# Designing a minibinder against a type IV Mrr domain

The target is the restriction endonuclease type IV Mrr domain-containing protein from Methanohalobium evestigatum.

Target sequence: MNITHQNFESMLWKELLQEVENYYKNRGYHVQRIPGIDTGADLLATLEGVEKVSIKICSREFASVSTVHEVSSAKIYYRCDRAEIINTEPFSKEVELLADVIDVKLINRNELGNIVEKY

Starting binder sequence: MIVRVLIVYYKGKEVGYVAQDENGKNVYVQINLMEDKEVMKRLYKILGKSYTPSEKIKKKLKKYGYEIKEAEIEVKSPNFAELKLKIEKLKQ

Backbone model:
Amino acid sequence: MNITHQNFESMLWKELLQEVENYYKNRGYHVQRIPGIDTGADLLATLEGVEKVSIKICSREFASVSTVHEVSSAKIYYRCDRAEIINTEPFSKEVELLADVIDVKLINRNELGNIVEKY
Amino acid sequence: MIVRVLIVYYKGKEVGYVAQDENGKNVYVQINLMEDKEVMKRLYKILGKSYTPSEKIKKKLKKYGYEIKEAEIEVKSPNFAELKLKIEKLKQ
């Protein structure tokens, strides 16, 4: 049972990663998957001449204040213009406070199409 | 790599830190949660830039009454888990 849950969660994360990657590619961004561990972001999305975005993907786990610091630090390190967390779970009030202070956009997966496709 | 860490205190309480690589590029920034949101924003404005000389950071922080502990640590390339662990040891 535990192995089945781990495989399911890994598959969900990979599907969300692919969905987000496709989402940005369909809008004209060049999207890089960041390989390796502990670099704070999973994707970098670049719209040439416009912006670069560091993106952290969380599936089935709550984003923590550490997650916010990490994606913000990845933004700084990769010289991005903005940072965001895309998550399947609710964000805590502490995460919302910190993200607002350091300009990390918090997006629930269910909102992804609505936010970006608004005119 | 060698990372320079500036740990920021106000009246003895840690309020955040910045870690910089050997070229002065900011690698990791932490702003601790606190009651005053505007204080948090001010700290981030000072610490959250991609590249700021450590002497400029220290000068601005001292102007606002902060105290700074500075140290150097060795880490592999930007490994946030290792970096955070070693920084926690500096505080103890």

Every structure and outcome described here is a computational prediction, not a measurement.

## The binder's third strand and its surroundings

In the starting binder, Ile31 on the third strand makes a backbone hydrogen bond to target His69, and Met40 in the first helix rests against target Val101. What does Ile31→Gln/Met40→Gln do?

Prediction: The design ranks far lower than the start and has no reliable bound pose. Glutamine can make the same backbone bond, so the likelier cost is the loss of nonpolar side chains, though neither swap can be singled out.

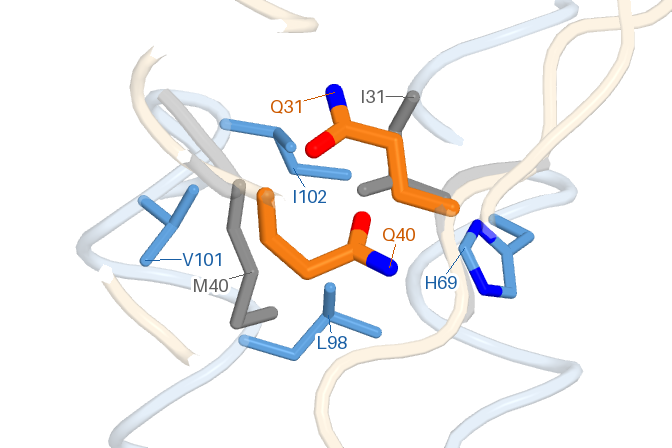
Ile31→Gln/Met40→Gln near target His69, Leu98, Val101 and Ile102, with old side chains in gray, new ones in orange and target residues in blue. In every panel, a dashed line is a polar contact in that particular model; a bond that most other predictions lack is treated as absent in the text.

Binder Gln30, on the same strand, lies against target His69. How does Gln30→Lys fare?

Prediction: It ranks far lower. Lysine still touches His69, but binder Tyr44 and Lys84 lose hydrogen bonds to target Lys75 and Ser66, and binder Pro78 leaves target Tyr77. The swap may shift how the whole binder sits.

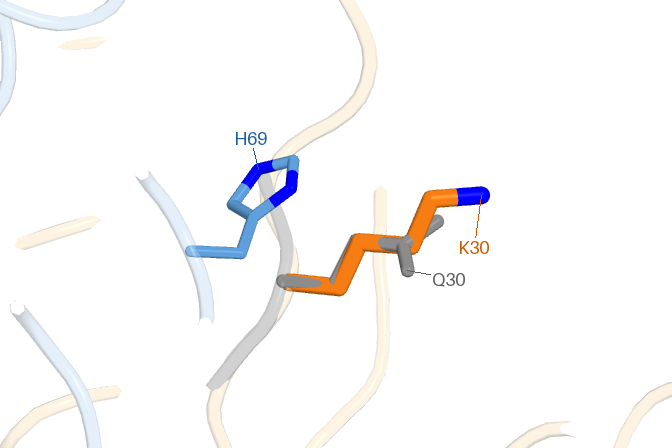
Gln30→Lys beside target His69.

The starting design remains the current lead. Its Pro78, in a loop, touches target Tyr77. What follows from Pro78→Tyr?

Prediction: The rank is about the same, so the swap is not kept. Tyrosine also meets Tyr77, apparently an even trade for proline.

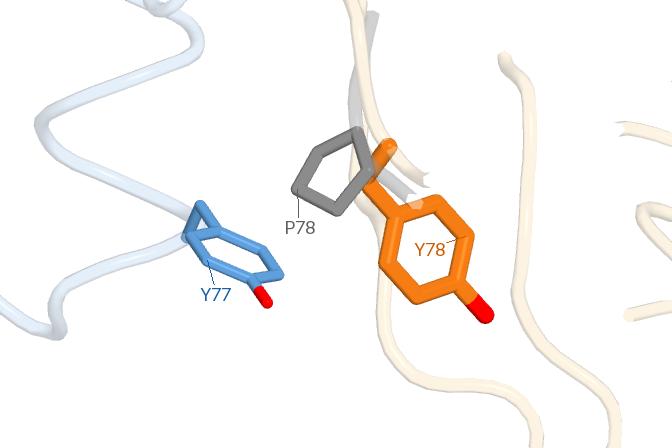
Pro78→Tyr beside target Tyr77.

Back at binder Gln30 and its contact with target His69, what is the effect of Gln30→Tyr?

Prediction: This design ranks lower, though it falls less than the lysine version. The His69 contact survives, and binder Lys37 adds packing against target Asp100. The contacts do not explain the drop, but glutamine seems to fit better than either larger replacement.

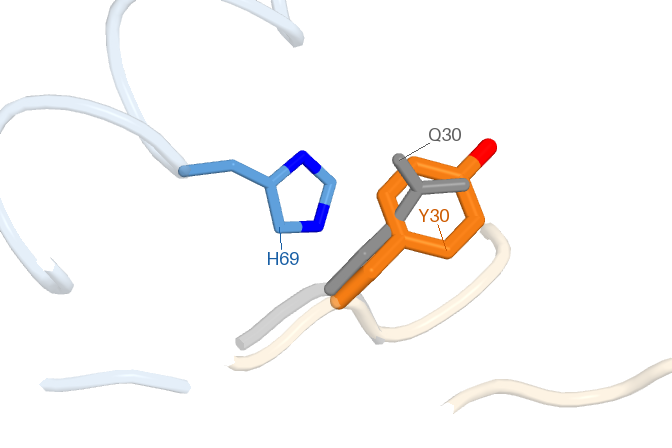
Gln30→Tyr beside target His69.

## The loops and helices around the strand

Phe80, in the binder's third helix, forms a backbone-to-backbone hydrogen bond with target Asp38. It also touches that residue and target Thr39, Gly40, Glu70 and Ser73. Where does Phe80→Leu land?

Prediction: It ranks level with the current lead, which stays. Leucine keeps the bond and the Asp38, Thr39 and Glu70 contacts but no longer reaches Gly40 or Ser73, and binder Pro78 loses target Tyr77. The ring's extra reach appears dispensable.

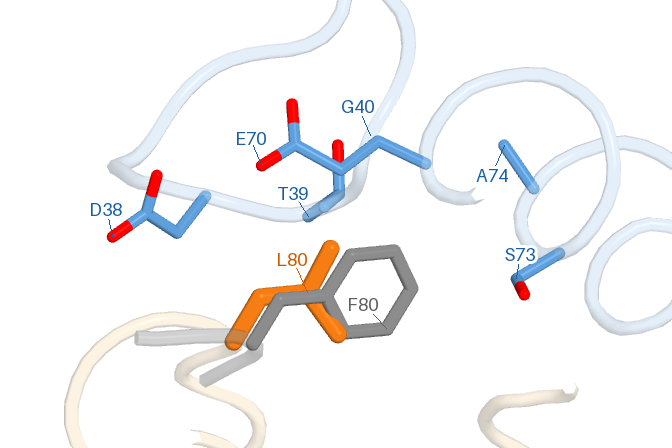
Phe80→Leu among target Asp38, Thr39, Gly40, Glu70, Ser73 and Ala74.

Binder Asn26, in the loop before the third strand, only grazes target Ile76 and Tyr77. What comes of Asn26→Val?

Prediction: The design ranks higher and becomes the current lead. Valine settles against Ile76, and a nonpolar side chain probably suits that neighbor better than an amide that prefers water. Other contacts rearrange: binder Val29 moves from target Ile76 to Ser73, binder Met40 gains target Leu98, and binder Tyr44 trades hydrogen bonds with target Ser72 and Lys75 for one with Asp103.

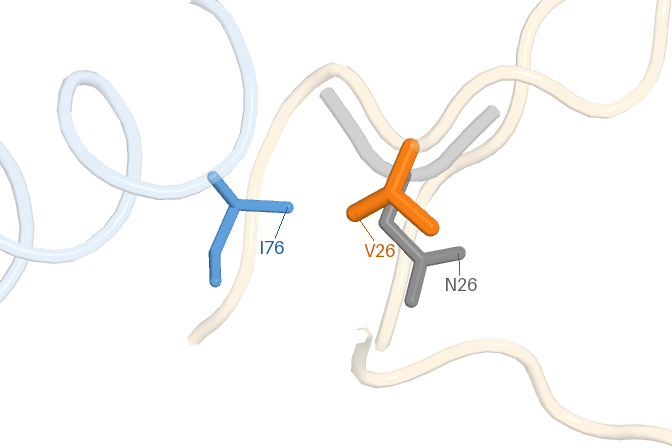
Asn26→Val beside target Ile76.

In the current lead, Leu33 occupies the loop after the strand and contacts target Glu94, Leu97 and Leu98. How does Leu33→Lys compare?

Prediction: It ranks far lower. Lysine retains only Leu97 and forms no salt bridge with Glu94. Binder Ile31 also loses target Ile102, and binder Lys37 loses its salt bridge to target Asp100. A charged group is probably a poor cover for this largely hydrophobic patch.

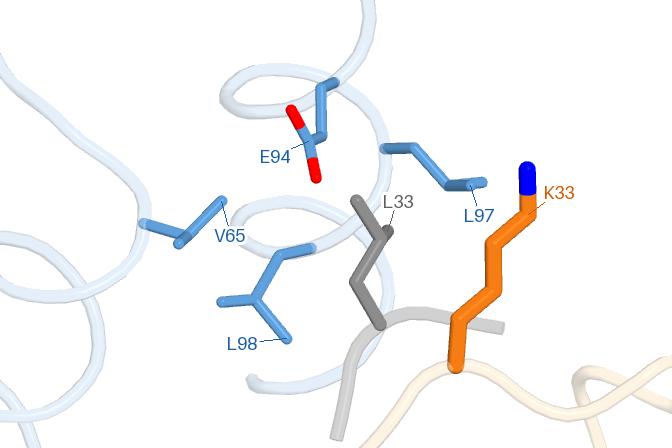
Leu33→Lys near target Val65, Glu94, Leu97 and Leu98.

## Along the target's helices

Binder Val29, on the strand, touches target Ser73 and hydrogen-bonds to it through the backbone. Binder Lys37, in the first helix, lies on target Leu97 and Val101 and pairs with Asp100. What happens with Val29→Gln/Lys37→Ile?

Prediction: The rank hardly moves, and neither swap is carried forward. Gln29 keeps the backbone bond and now packs against Ile76, while the new isoleucine touches only Leu97. The salt bridge looks nonessential, although one swap could be offsetting the other.

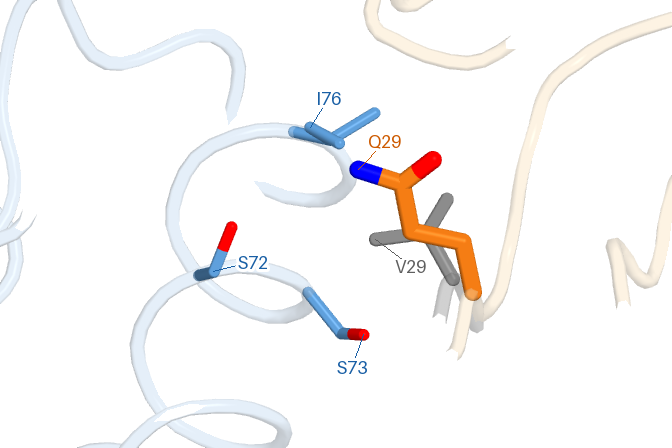
Val29→Gln near target Ser72, Ser73 and Ile76.

Lys84, in the binder's third helix, makes a hydrogen bond to target Ser66 and a salt bridge to Glu70. What does Lys84→Arg bring?

Prediction: It ranks about the same, leaving the current lead in place. Arginine keeps the salt bridge but not the Ser66 bond, which suggests that either positive side chain can serve opposite Glu70.

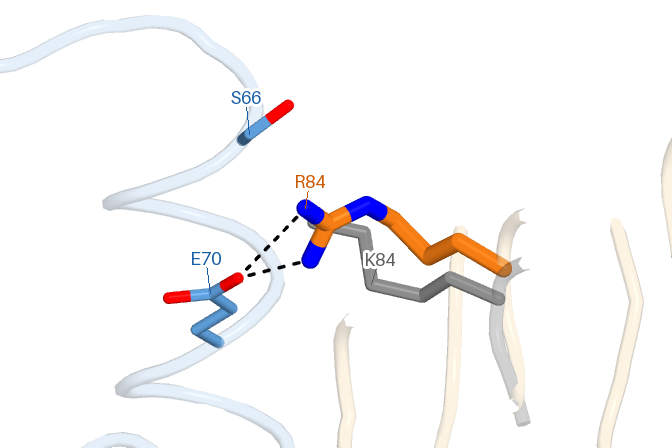
Lys84→Arg near target Ser66 and Glu70.

Binder Ile31 now touches target Ile102 as well as making its backbone bond to His69. How does Ile31→Leu turn out?

Prediction: The design ranks far lower. Leucine preserves both contacts, yet binder Lys37 loses target Asp100 and Val101, and binder Met40 loses target Leu98. The two side chains have the same atoms, so shape is the likely cause. Isoleucine branches next to the backbone, which suits a strand and may help position the neighboring helix.

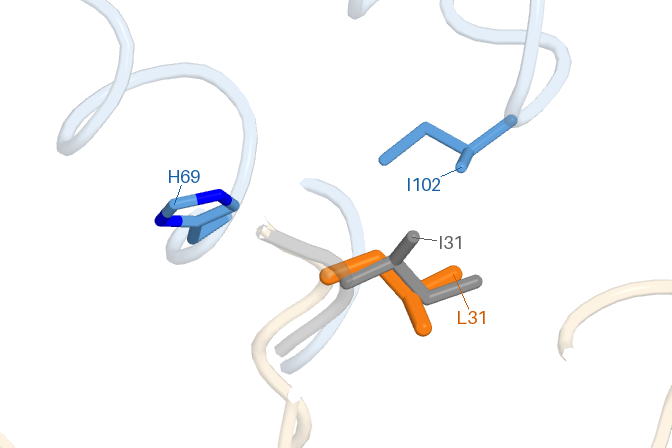
Ile31→Leu near target His69 and Ile102.

With binder Ile31 still beside target His69 and Ile102, what about Ile31→Trp?

Prediction: This also ranks far lower, and no dependable pose emerges. The large double ring probably cannot fit the space that isoleucine fills.

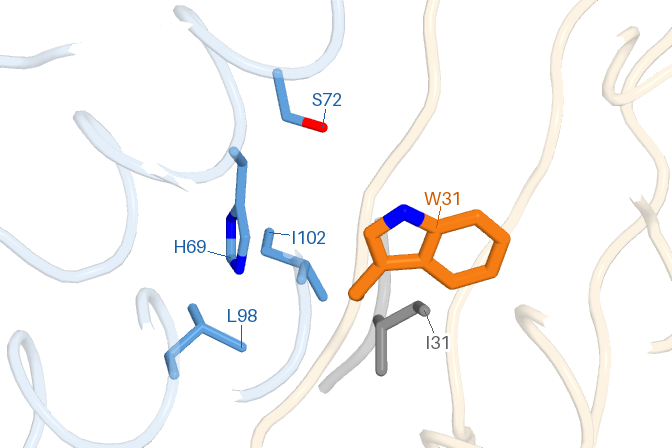
Ile31→Trp among target His69, Ser72, Leu98 and Ile102.

Val27, on the binder's third strand, leans on target Tyr77. What results from Val27→Ile?

Prediction: The rank is essentially unchanged, and valine stays. Isoleucine makes the same contact, so its extra carbon seems to add little. Elsewhere, the salt bridge from binder Lys49 to target Asp81 and the bond from binder Lys84 to target Ser66 disappear without an evident net cost.

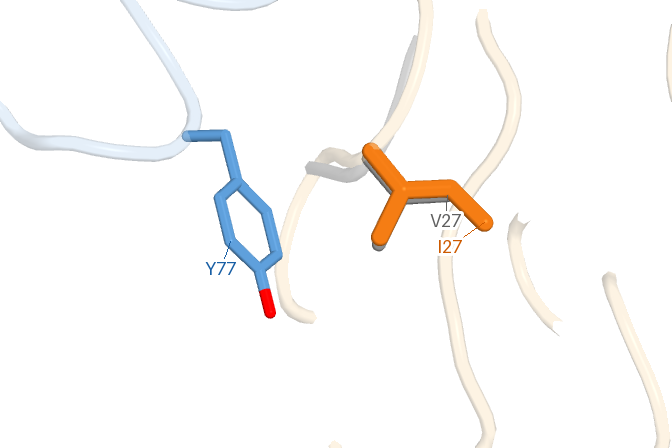
Val27→Ile beside target Tyr77.

## The target's Asp38 loop and Leu98 patch

Binder Leu33 contacts target Glu94, Leu97 and Leu98. Binder Phe80 bonds to the backbone of target Asp38 and touches Asp38, Thr39, Gly40, Glu70 and Ser73. How does Leu33→Ile/Phe80→His do?

Prediction: It ranks higher and takes over as the current lead. Ile33 contacts Val65, Glu94 and Leu98, while binder Met40 shifts from Leu98 to Leu97. His80 keeps the backbone bond and packs only against Thr39 and Glu70. Isoleucine may fit the hydrophobic patch better, and histidine may suit its polar, acidic surroundings, but the gain cannot be assigned to either alone.

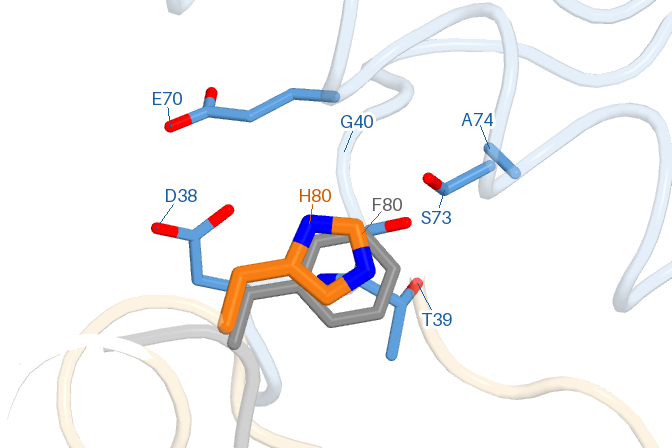
Phe80→His among target Asp38, Thr39, Gly40, Glu70, Ser73 and Ala74.

In the current lead, Pro78 rests on target Tyr77. What is the outcome of Pro78→Phe?

Prediction: The design ranks lower. Phenylalanine leaves Tyr77 and merely brushes target Asp38, while binder Ser50 loses its hydrogen bond to the backbone of target Ile76. Tyrosine kept the Tyr77 contact in an earlier lead and held its rank, so the lost contacts may matter more than ring size.

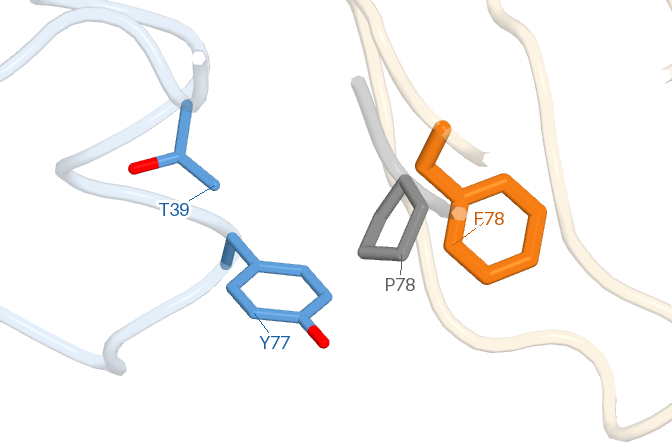
Pro78→Phe near target Thr39 and Tyr77.

Next in that loop, binder Asn79 makes only glancing contact with target Ile37 and Asp38. What does Asn79→Ala do?

Prediction: It ranks alongside the current lead and is not adopted. Alanine has the same marginal contacts, so this side chain probably contributes little.

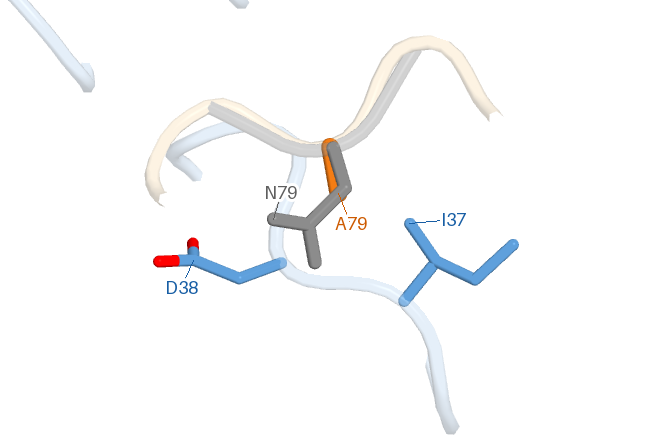
Asn79→Ala near target Ile37 and Asp38.

## Around the target's Val101 and Ile102

Binder Ile31 bonds to target His69 and touches Ile102, while binder Met40 covers target Leu97 and Val101. Where does Ile31→Thr/Met40→Leu rank?

Prediction: It ranks far lower, with no trustworthy pose. Threonine branches like isoleucine but is smaller and polar. The other results at position 31 make it the likelier cause, although Leu40 is never tested alone.

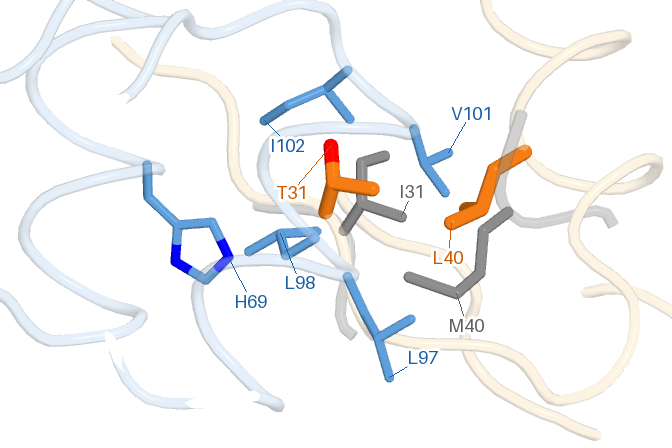
Ile31→Thr/Met40→Leu near target His69, Leu97, Leu98, Val101 and Ile102.

Lys37 and Met40, in the binder's first helix, both lie against target Leu97 and Val101. What is the effect of Lys37→Asp/Met40→Tyr?

Prediction: The pair ranks far lower than the current lead. Asp37 makes no stable contact, Tyr40 keeps only Val101, and binder Ile31 loses target Ile102. Aspartate is short and may be repelled by target Asp100, while tyrosine may crowd the patch. Their separate effects are unknown.

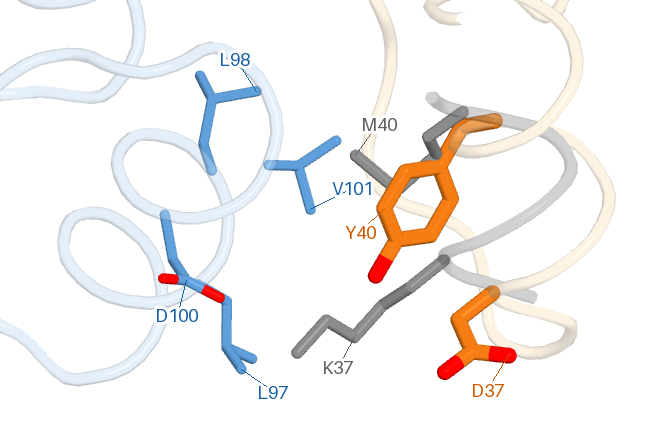
Lys37→Asp/Met40→Tyr near target Leu97, Leu98, Asp100 and Val101.

## What this target wants from a binder

The best design carries Asn26→Val/Leu33→Ile/Phe80→His. It ranks far higher than the start, and its interface is predicted with confidence.

Final binder sequence: MIVRVLIVYYKGKEVGYVAQDENGKVVYVQINIMEDKEVMKRLYKILGKSYTPSEKIKKKLKKYGYEIKEAEIEVKSPNHAELKLKIEKLKQ

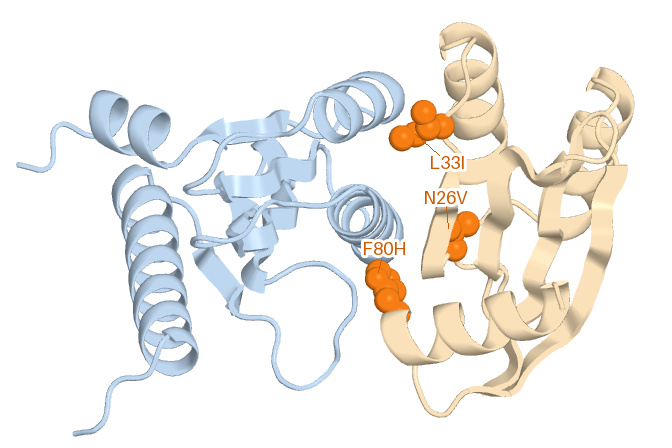
The final complex, with the target in pale blue, the binder in pale orange and side chains that differ from the start as orange spheres.

The predictions favor a binder strand laid along the target helix from His69 to Tyr77, with backbone hydrogen bonds from binder positions 29 and 31 to target Ser73 and His69. Position 31 appears the most demanding, since every design that replaces its isoleucine ranks far lower. Glutamine is preferred at binder position 30, and small branched hydrophobic residues suit positions 26 and 27, against target Ile76 and Tyr77.

They also favor nonpolar cover for target Val65, Leu97, Leu98, Val101 and Ile102, supplied by binder Ile31, Ile33, Met40, the ring of Tyr44 and the carbon chain of Lys37. Near the target's Asp38 loop, the backbone bond from binder position 80 persists with phenylalanine, leucine or histidine. Lysine or arginine at binder position 84 complements target Glu70.

The modelled results argue against lysine at binder position 30 or 33, tyrosine at 30, phenylalanine at 78 and the combination of Asp37 with Tyr40. Even a swap as mild as Ile31→Leu, which keeps its own contacts, is predicted to be costly.